The target was a polyketide cyclase from Streptomyces.

Target sequence: MSWTNTAVIQAPAATVWNIVSDVTSWPDFLPTMQRVTRVDQGPLRLGSSAMVKQPLQRSALWTVTDYEPNTSFVWESHRKNITMTGIHIVKDLGHCCENTLCLEVKGTGARFAKTTMGFMFQRVLVSESKAFARYALQRKAITDGDITERDWKRG

Starting binder sequence: MLSRRQRRALRRFKDFMEVVFHVIFDGGSAAEIRQALRHADELKRDFGLENNPFFQRIRRTLEELLRRAQ

Predicted starting complex, target first:
């Protein structure tokens, strides 16, 4: 079972990737992330992990299981009845990029999770996609020293 | 602005939903699931939720999980 959202962001892929891969900063702009605490130190990489607290959920460990620098990472949280997989992909389009968020839920509890909270998962992904885009544009504007939109194009 | 009573009600719903998430994701013991069902019955009684479709769906899920845990 999976949910996906893709958004075009009028910012360089590197700008978006730096935000997406800096998971400890997510609580600063994602209302769906209350706390993200790295277990290991340094840049995110294969095998990195963090304790993540989201609304209505207990804190859970998420571990990076696939990592492609500047492009994508996958991390997983293994619960007794459910494995949750988060997938983040930044695709470079030149002057802009695509940011894709995907959530997969597997295990014996997956159908119960879909039935009781599937609508919430989709809304969370859309909300997070919008927050990543807004934050990336703010970071780009600050770096450029300019608040105009002339440095990017809409689709 | 929320009243004191409304804030208390929201906390009770939040606490209940956190147990529901835990039972579905992490698996609960039969005792934990029975406790969740007792909370559901209290919320139903106190807030008139017997005909709420979302609440009914959660309750059916808890009942099924209890059968599997026993």
């Amino acid at each position: 079972m999976s949910w996906t959202n893709t958004a075009v962001i009028q910012a360089p892929a590197a700008t978006v990737w730096n935000i997406v891969s800096d998971v400890t900063s997510w609580p600063d702009f994602l209302p769906t992330m209350q706390r993200v605490t790295r277990v290991d130190q340094g840049p995110l990489r294969l095998g990195s992990s963090a304790m993540v607290k989201q609304p209505l959920q207990r804190s859970a460990l998420w571990t990076v299981t696939d990592y492609e620098p500047n492009t994508s990472f996958v991390w997983e949280s293994h619960r007794k009845n459910i494995t949750m997989t988060g997938i983040h992909i930044v695709k470079d389009l030149g002057h802009c990029c695509e940011n894709t968020l995907c959530l997969e839920v597997k295990g014996t509890g997956a159908r119960f999770a879909k039935t009781t909270m599937g609508f919430m998962f989709q809304r969370v992904l859309v909300s997070e996609s919008k927050a990543f885009a807004r934050y990336a544009l703010q970071r780009k504007a600050i770096t450029d020293g300019d608040i105009t939109e002339r440095d990017w194009k809409r689709g | 602005m929320l009243s004191r009573r409304q804030r208390r009600a929201l906390r009770r719903f939040k606490d209940f939903m956190e147990v529901v998430f835990h039972v579905i994701f992490d698996g609960g013991s039969a005792a934990e699931i029975r406790q969740a069902l007792r909370h559901a019955d209290e919320l139903k009684r106190d807030f008139g939720l017997e005909n709420n479709p979302f609440f009914q769906r959660i309750r059916r899920t808890l009942e099924e999980l209890l059968r599997r845990a026993q």

All structures and outcomes described here were computed predictions, not measurements.

The first step, D26P in helix 1 of the binder, ranked far worse than the starting design. Asp26 had only grazed target Arg79, Lys80 and Asn81, yet the mutant could not be placed reliably on the target. Because proline lacks a backbone amide hydrogen, distortion of the helix seemed a likelier cause than the loss of those light contacts.

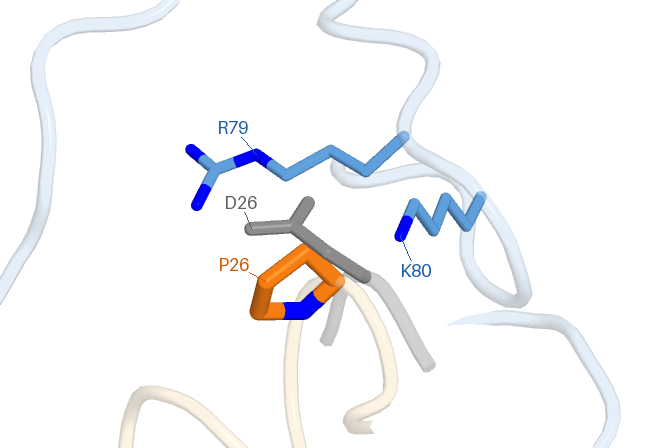
D26P near target Arg79 and Lys80, with the old side chain in gray, the new one in orange and target residues in blue. Dashes in these pictures mark polar contacts in a single prediction; some don't hold up in repeat predictions, and the text doesn't count them.

M17F/I24Q/G27D gave a large predicted loss and was also discarded. Binder Met17 had rested on target Leu56, Ile24 had nestled against Phe112, Ala113 and Thr116, and the loop residue Gly27 had brushed Lys80 and Asn81. No dependable binding geometry emerged for the mutant. A polar glutamine may have suited the largely nonpolar patch around target Phe112 poorly, but its effect could not be separated from the other two mutations.

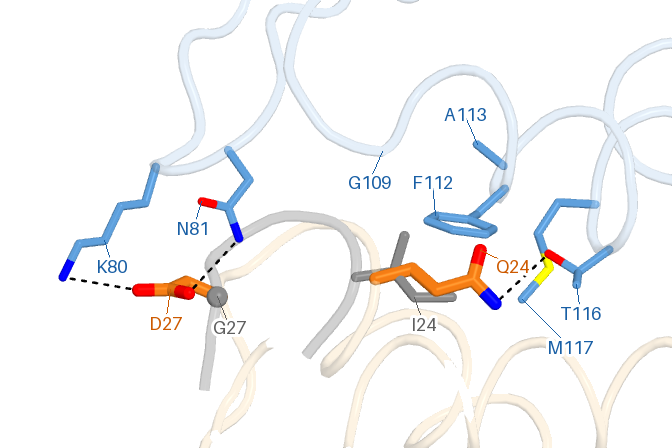
I24Q and G27D with target residues including Lys80, Asn81, Phe112, Ala113 and Thr116.

E18D/I58E/T61V was predicted to be severely damaging. In helix 1, the shorter Asp18 only skimmed target Leu56, on which Glu18 had leaned. In helix 3, Glu58 still met target Thr116, and Val61 added target Thr115 to the existing contacts with Phe112 and Thr116. Partly burying a charge in place of Ile58 was a plausible cost, although this step did not isolate it.

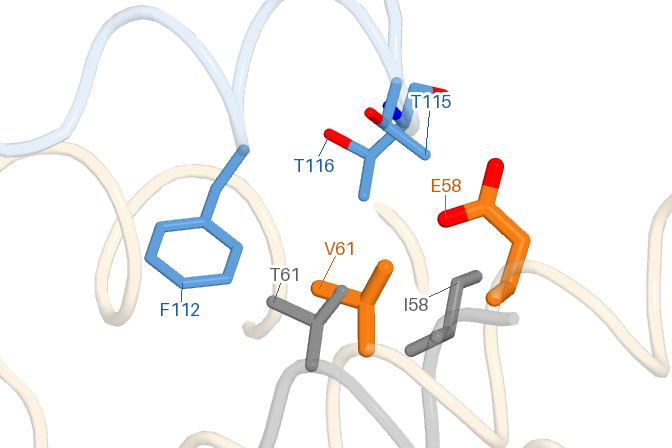
I58E and T61V opposite target Phe112, Thr115 and Thr116.

F25L, in helix 1, ranked about level with the starting design and was not adopted. Phe25 had lain against target Gln57, Arg79, Ile82, Met84 and Met117, with a main-chain hydrogen bond to Asn81. Leucine kept only Gln57, Met84 and Met117, and binder Phe21 lost contact with Gln57. In possible compensation, binder Ile24 reached target Met117 and binder Asp26 formed a salt bridge with Arg79.

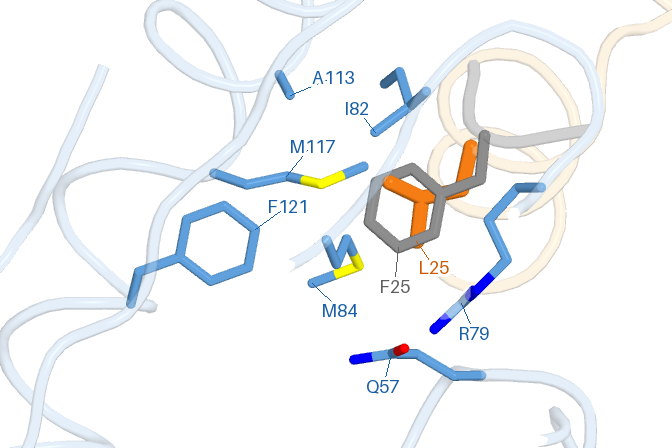
F25L among target residues including Gln57, Arg79, Ile82, Met84 and Met117.

At the same position, F25K was predicted to be tolerated, leaving the running best unchanged. Lysine hydrogen-bonded to target Gln57 and preserved the contacts with Arg79, Ile82 and the Asn81 backbone, but not those with Met84 and Met117. Binder Asp26 again paired with Arg79, and binder Phe21 again left Gln57. Together, these two steps suggested that position 25 did not require an aromatic ring.

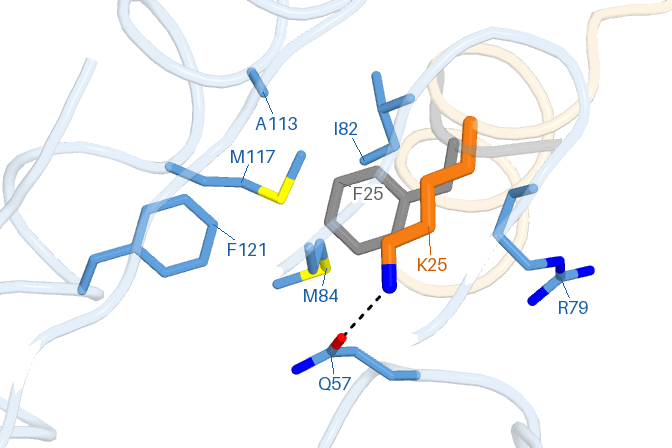
F25K and its target neighbors, including Gln57, Arg79 and Ile82.

F54H, in helix 3, ranked better and became the running best. Phe54 had packed against target Phe119, which histidine touched only lightly in this model, and binder Arg57 lost its hydrogen bond to the backbone of target Thr115. These reduced contacts did not explain the gain.

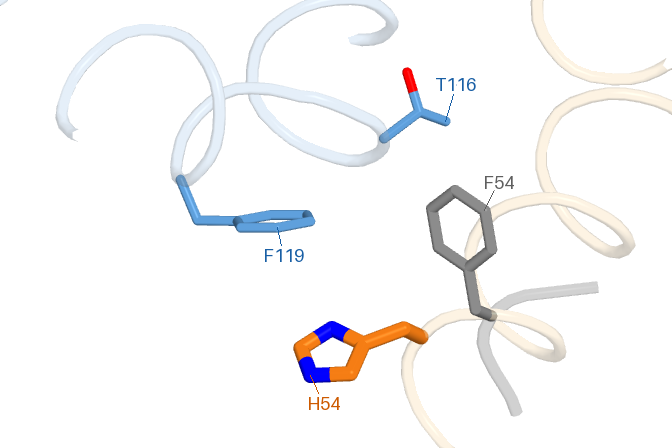
F54H beside target Thr116 and Phe119.

The next step, T61V, produced a predicted gain and was carried forward. Valine retained the contacts of binder Thr61 with target Phe112 and Thr116 and added Thr115. Exchanging a hydroxyl for a methyl group preserved the branched shape while probably matching the target's aromatic ring and threonine methyl groups better. This also pointed to E18D or I58E as the source of the earlier loss, although the background now included His54.

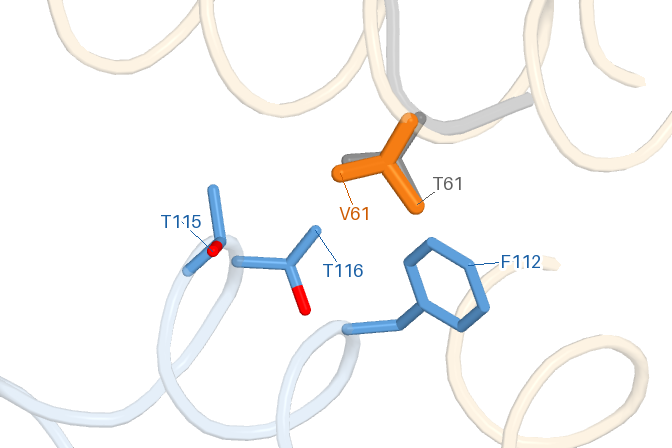
T61V facing target Phe112, Thr115 and Thr116.

With E18L/I58M/V61T, the design was expected to be a much weaker binder than the running best. Leu18 extended from target Leu56 to Gln57 as well, Met58 remained on target Thr116, and binder Arg57 recovered its hydrogen bond to the Thr115 backbone. Thr61, however, gave up valine's contact with target Thr115. Undoing the preceding gain probably contributed, but the share of each mutation was unresolved.

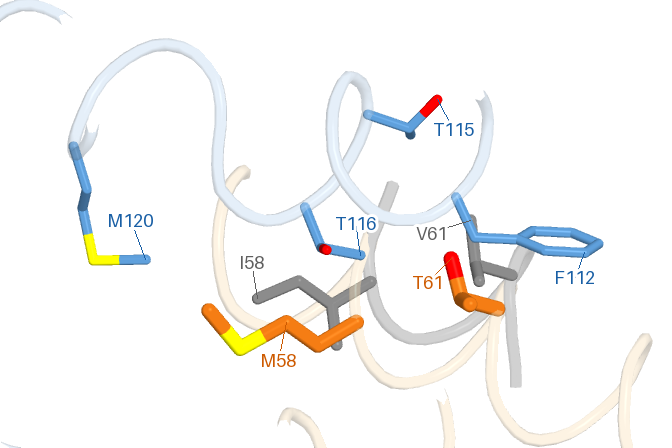
I58M and V61T with target Phe112, Thr115, Thr116 and Met120.

F13Y/F55L/I58V was predicted to be advantageous, and all three mutations joined the running best. Binder positions 13, in helix 1, and 55, in helix 3, had no persistent target contact before or after, while Val58 sat on target Thr116 as isoleucine had. Elsewhere, binder Phe25 gained a main-chain hydrogen bond with target Lys80, and binder Met17 parted from Leu56. The helices may have settled differently, but no single mutation could be credited.

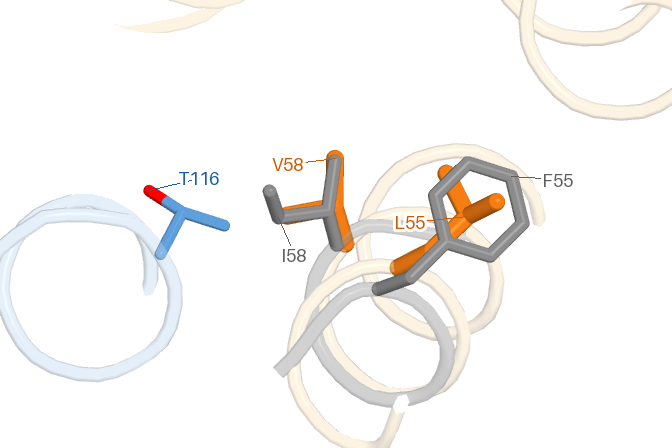
F55L and I58V, shown with target Thr116.

I24L/H54W/V61S ranked far worse and was set aside. Ile24 had fitted against target Gly109, Phe112, Ala113 and Thr116 and made a backbone hydrogen bond to Asn81; leucine kept only Phe112. Trp54 preserved the hydrogen bond that His54 by then made to the backbone of target Thr116, but lost the contact with Phe119. Ser61 no longer reached target Thr115 or Thr116. Although binder Phe25 and Arg57 each regained an earlier contact, thinner packing along the target helix probably accounted for the combined loss.

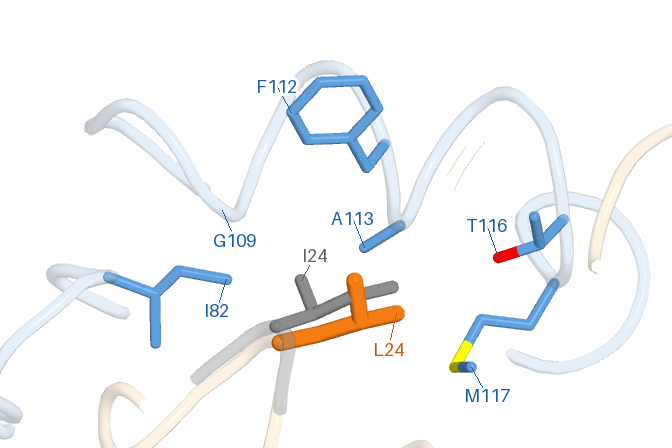
I24L among target residues including Gly109, Phe112, Ala113 and Thr116.

K14R, in helix 1, left the ranking essentially unchanged, so Lys14 was retained. Both side chains lay against target Leu56, presumably through the aliphatic stretch that lysine and arginine share.

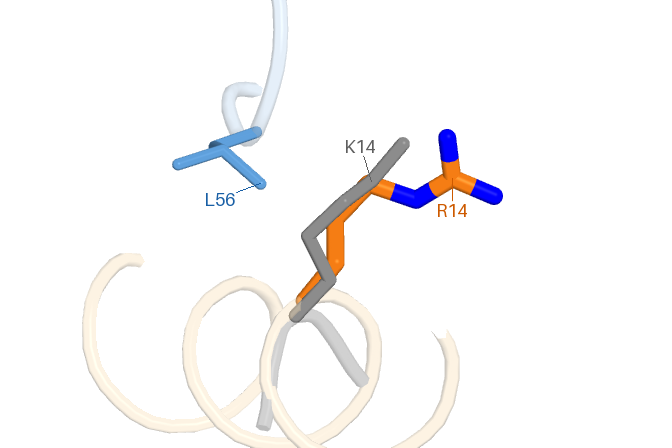
K14R next to target Leu56.

F21Q, further along helix 1, was predicted to be neutral and was not kept. Phe21 had spanned target Leu56, Gln57, Met117 and Met120, whereas glutamine reached only Gln57 and Met117. The ring's additional contacts appeared dispensable in this background, at least when replaced by a fairly long, uncharged side chain.

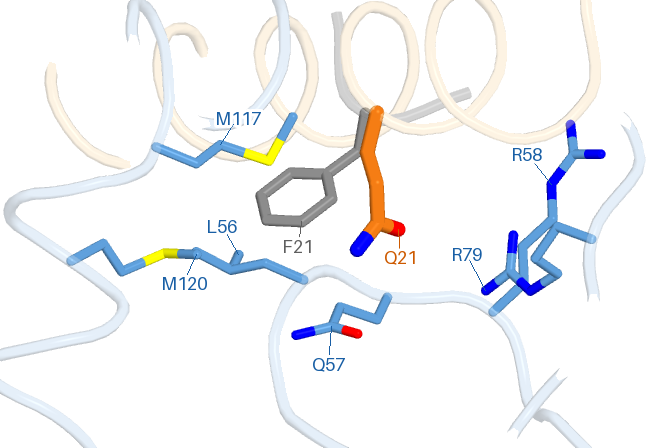
F21Q with target residues including Leu56, Gln57, Met117 and Met120.

The F16L mutant was expected to be a stronger binder and took over as the running best. Neither residue at this helix 1 position engaged the target consistently. However, binder Tyr13 now met target Met120 and binder Arg57 bonded to the Thr115 backbone again, while binder His54 lost its bond to the Thr116 backbone. The benefit was probably indirect, perhaps arising from a change in the binder's own packing around the smaller side chain.

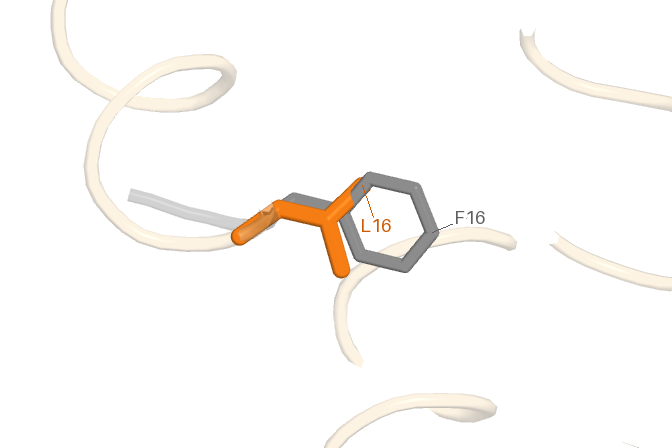
F16L, with no target residue near enough to be drawn.

V61M, in helix 3, caused a large predicted loss and was rejected. Methionine still touched target Phe112 and Thr116 but not Thr115. In helix 1, binder Val20 and Ile24 both lost target Thr116, although Phe21 gained target Phe121. The longer side chain may have displaced the target helix from its seat, suggesting that valine's compact shape mattered as well as its hydrophobicity.

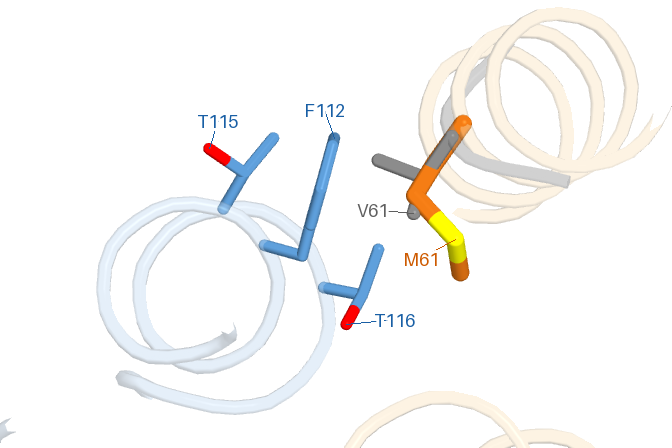
V61M against target Phe112, Thr115 and Thr116.

E18M/F21A/L65Y was predicted to be strongly damaging and was not carried forward. Met18 kept the contact with target Leu56, and Tyr65 in helix 3 kept that with Phe112. Ala21 retained target Met117 but lost Leu56, Gln57 and Met120. Binder Val20 also left target Thr116, and the salt bridge between binder Asp26 and target Arg79 disappeared. Alanine may have opened a gap that glutamine had been long enough to fill, though the other mutations could also have contributed.

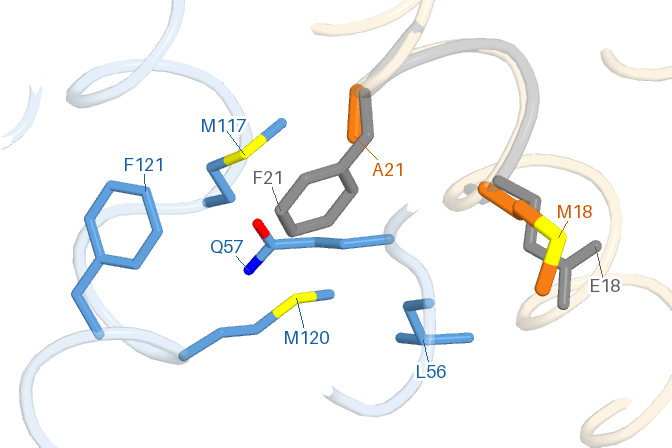
E18M and F21A with target Leu56, Gln57, Met117, Met120 and Phe121.

F21E/F25I/L65I ranked far worse than the running best. Glu21 formed a salt bridge with target Arg79 but relinquished Leu56 and Met120. Ile25 lost target Met84, Met117 and the main-chain bond with Lys80, while Ile65 stayed on target Phe112. Binder Met17 shifted from target Met120 to Leu56, and binder Tyr13 and Val20 lost Met120 and Thr116, respectively. Since positions 21 and 25 had each tolerated substitution, the cost may have come from the new charge, the branching of isoleucine, or reduced packing at both sites together.

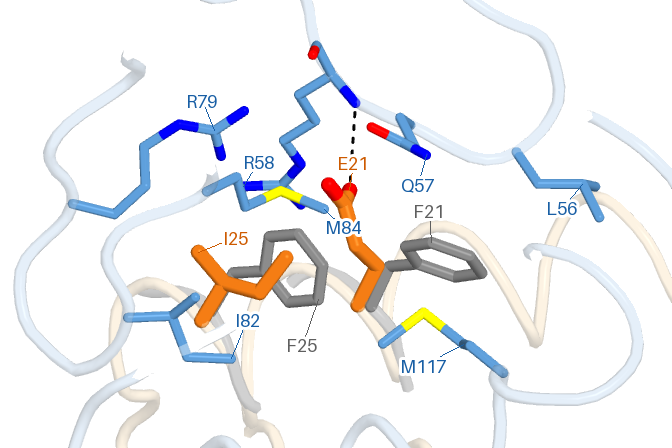
F21E and F25I among target residues including Gln57, Arg79, Ile82, Met84 and Met117.

The best design overall carried F13Y/F16L/F54H/F55L/I58V/T61V. It ranked far better than the starting design, and its interface was predicted with confidence.

Final binder sequence: MLSRRQRRALRRYKDLMEVVFHVIFDGGSAAEIRQALRHADELKRDFGLENNPHLQRVRRVLEELLRRAQ

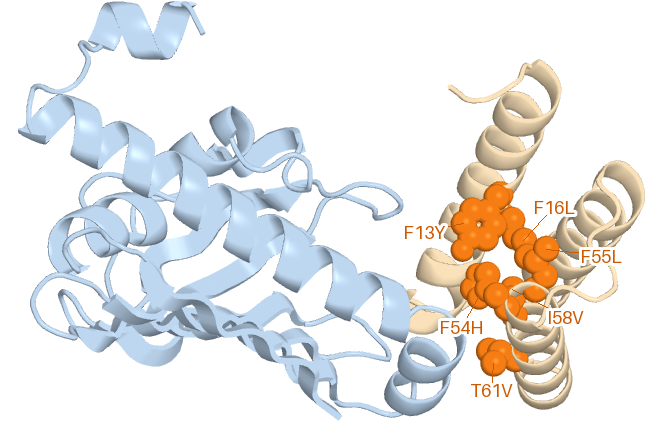
The final complex, with the target in pale blue, the binder in pale orange and side chains that differ from the start as orange spheres.

Overall, the predictions favored a binder that held the target surface around Phe112, Thr115 and Thr116 with compact nonpolar side chains: Val20 and Ile24 from helix 1, and Val58, Val61 and Leu65 from helix 3. The clearest preference was at position 61, where valine outranked both threonine and methionine. Histidine was favored over phenylalanine at position 54, beside target Phe119, as was leucine at position 16, away from direct contact. Binder Phe21 and Phe25 covered the target's methionines and adjoining loops, flanked by Lys14 on target Leu56, His22 on Arg58 and Asp26 on Arg79. This region was more permissive, separately accepting arginine at 14, glutamine at 21, and leucine or lysine at 25.

The predictions argued directly against proline at binder position 26 and methionine at 61. Less certainly, because these mutations came only in combination, they disfavored replacing Ile24, placing alanine or glutamate at 21, glutamate or methionine at 58, tryptophan at 54, or serine at 61.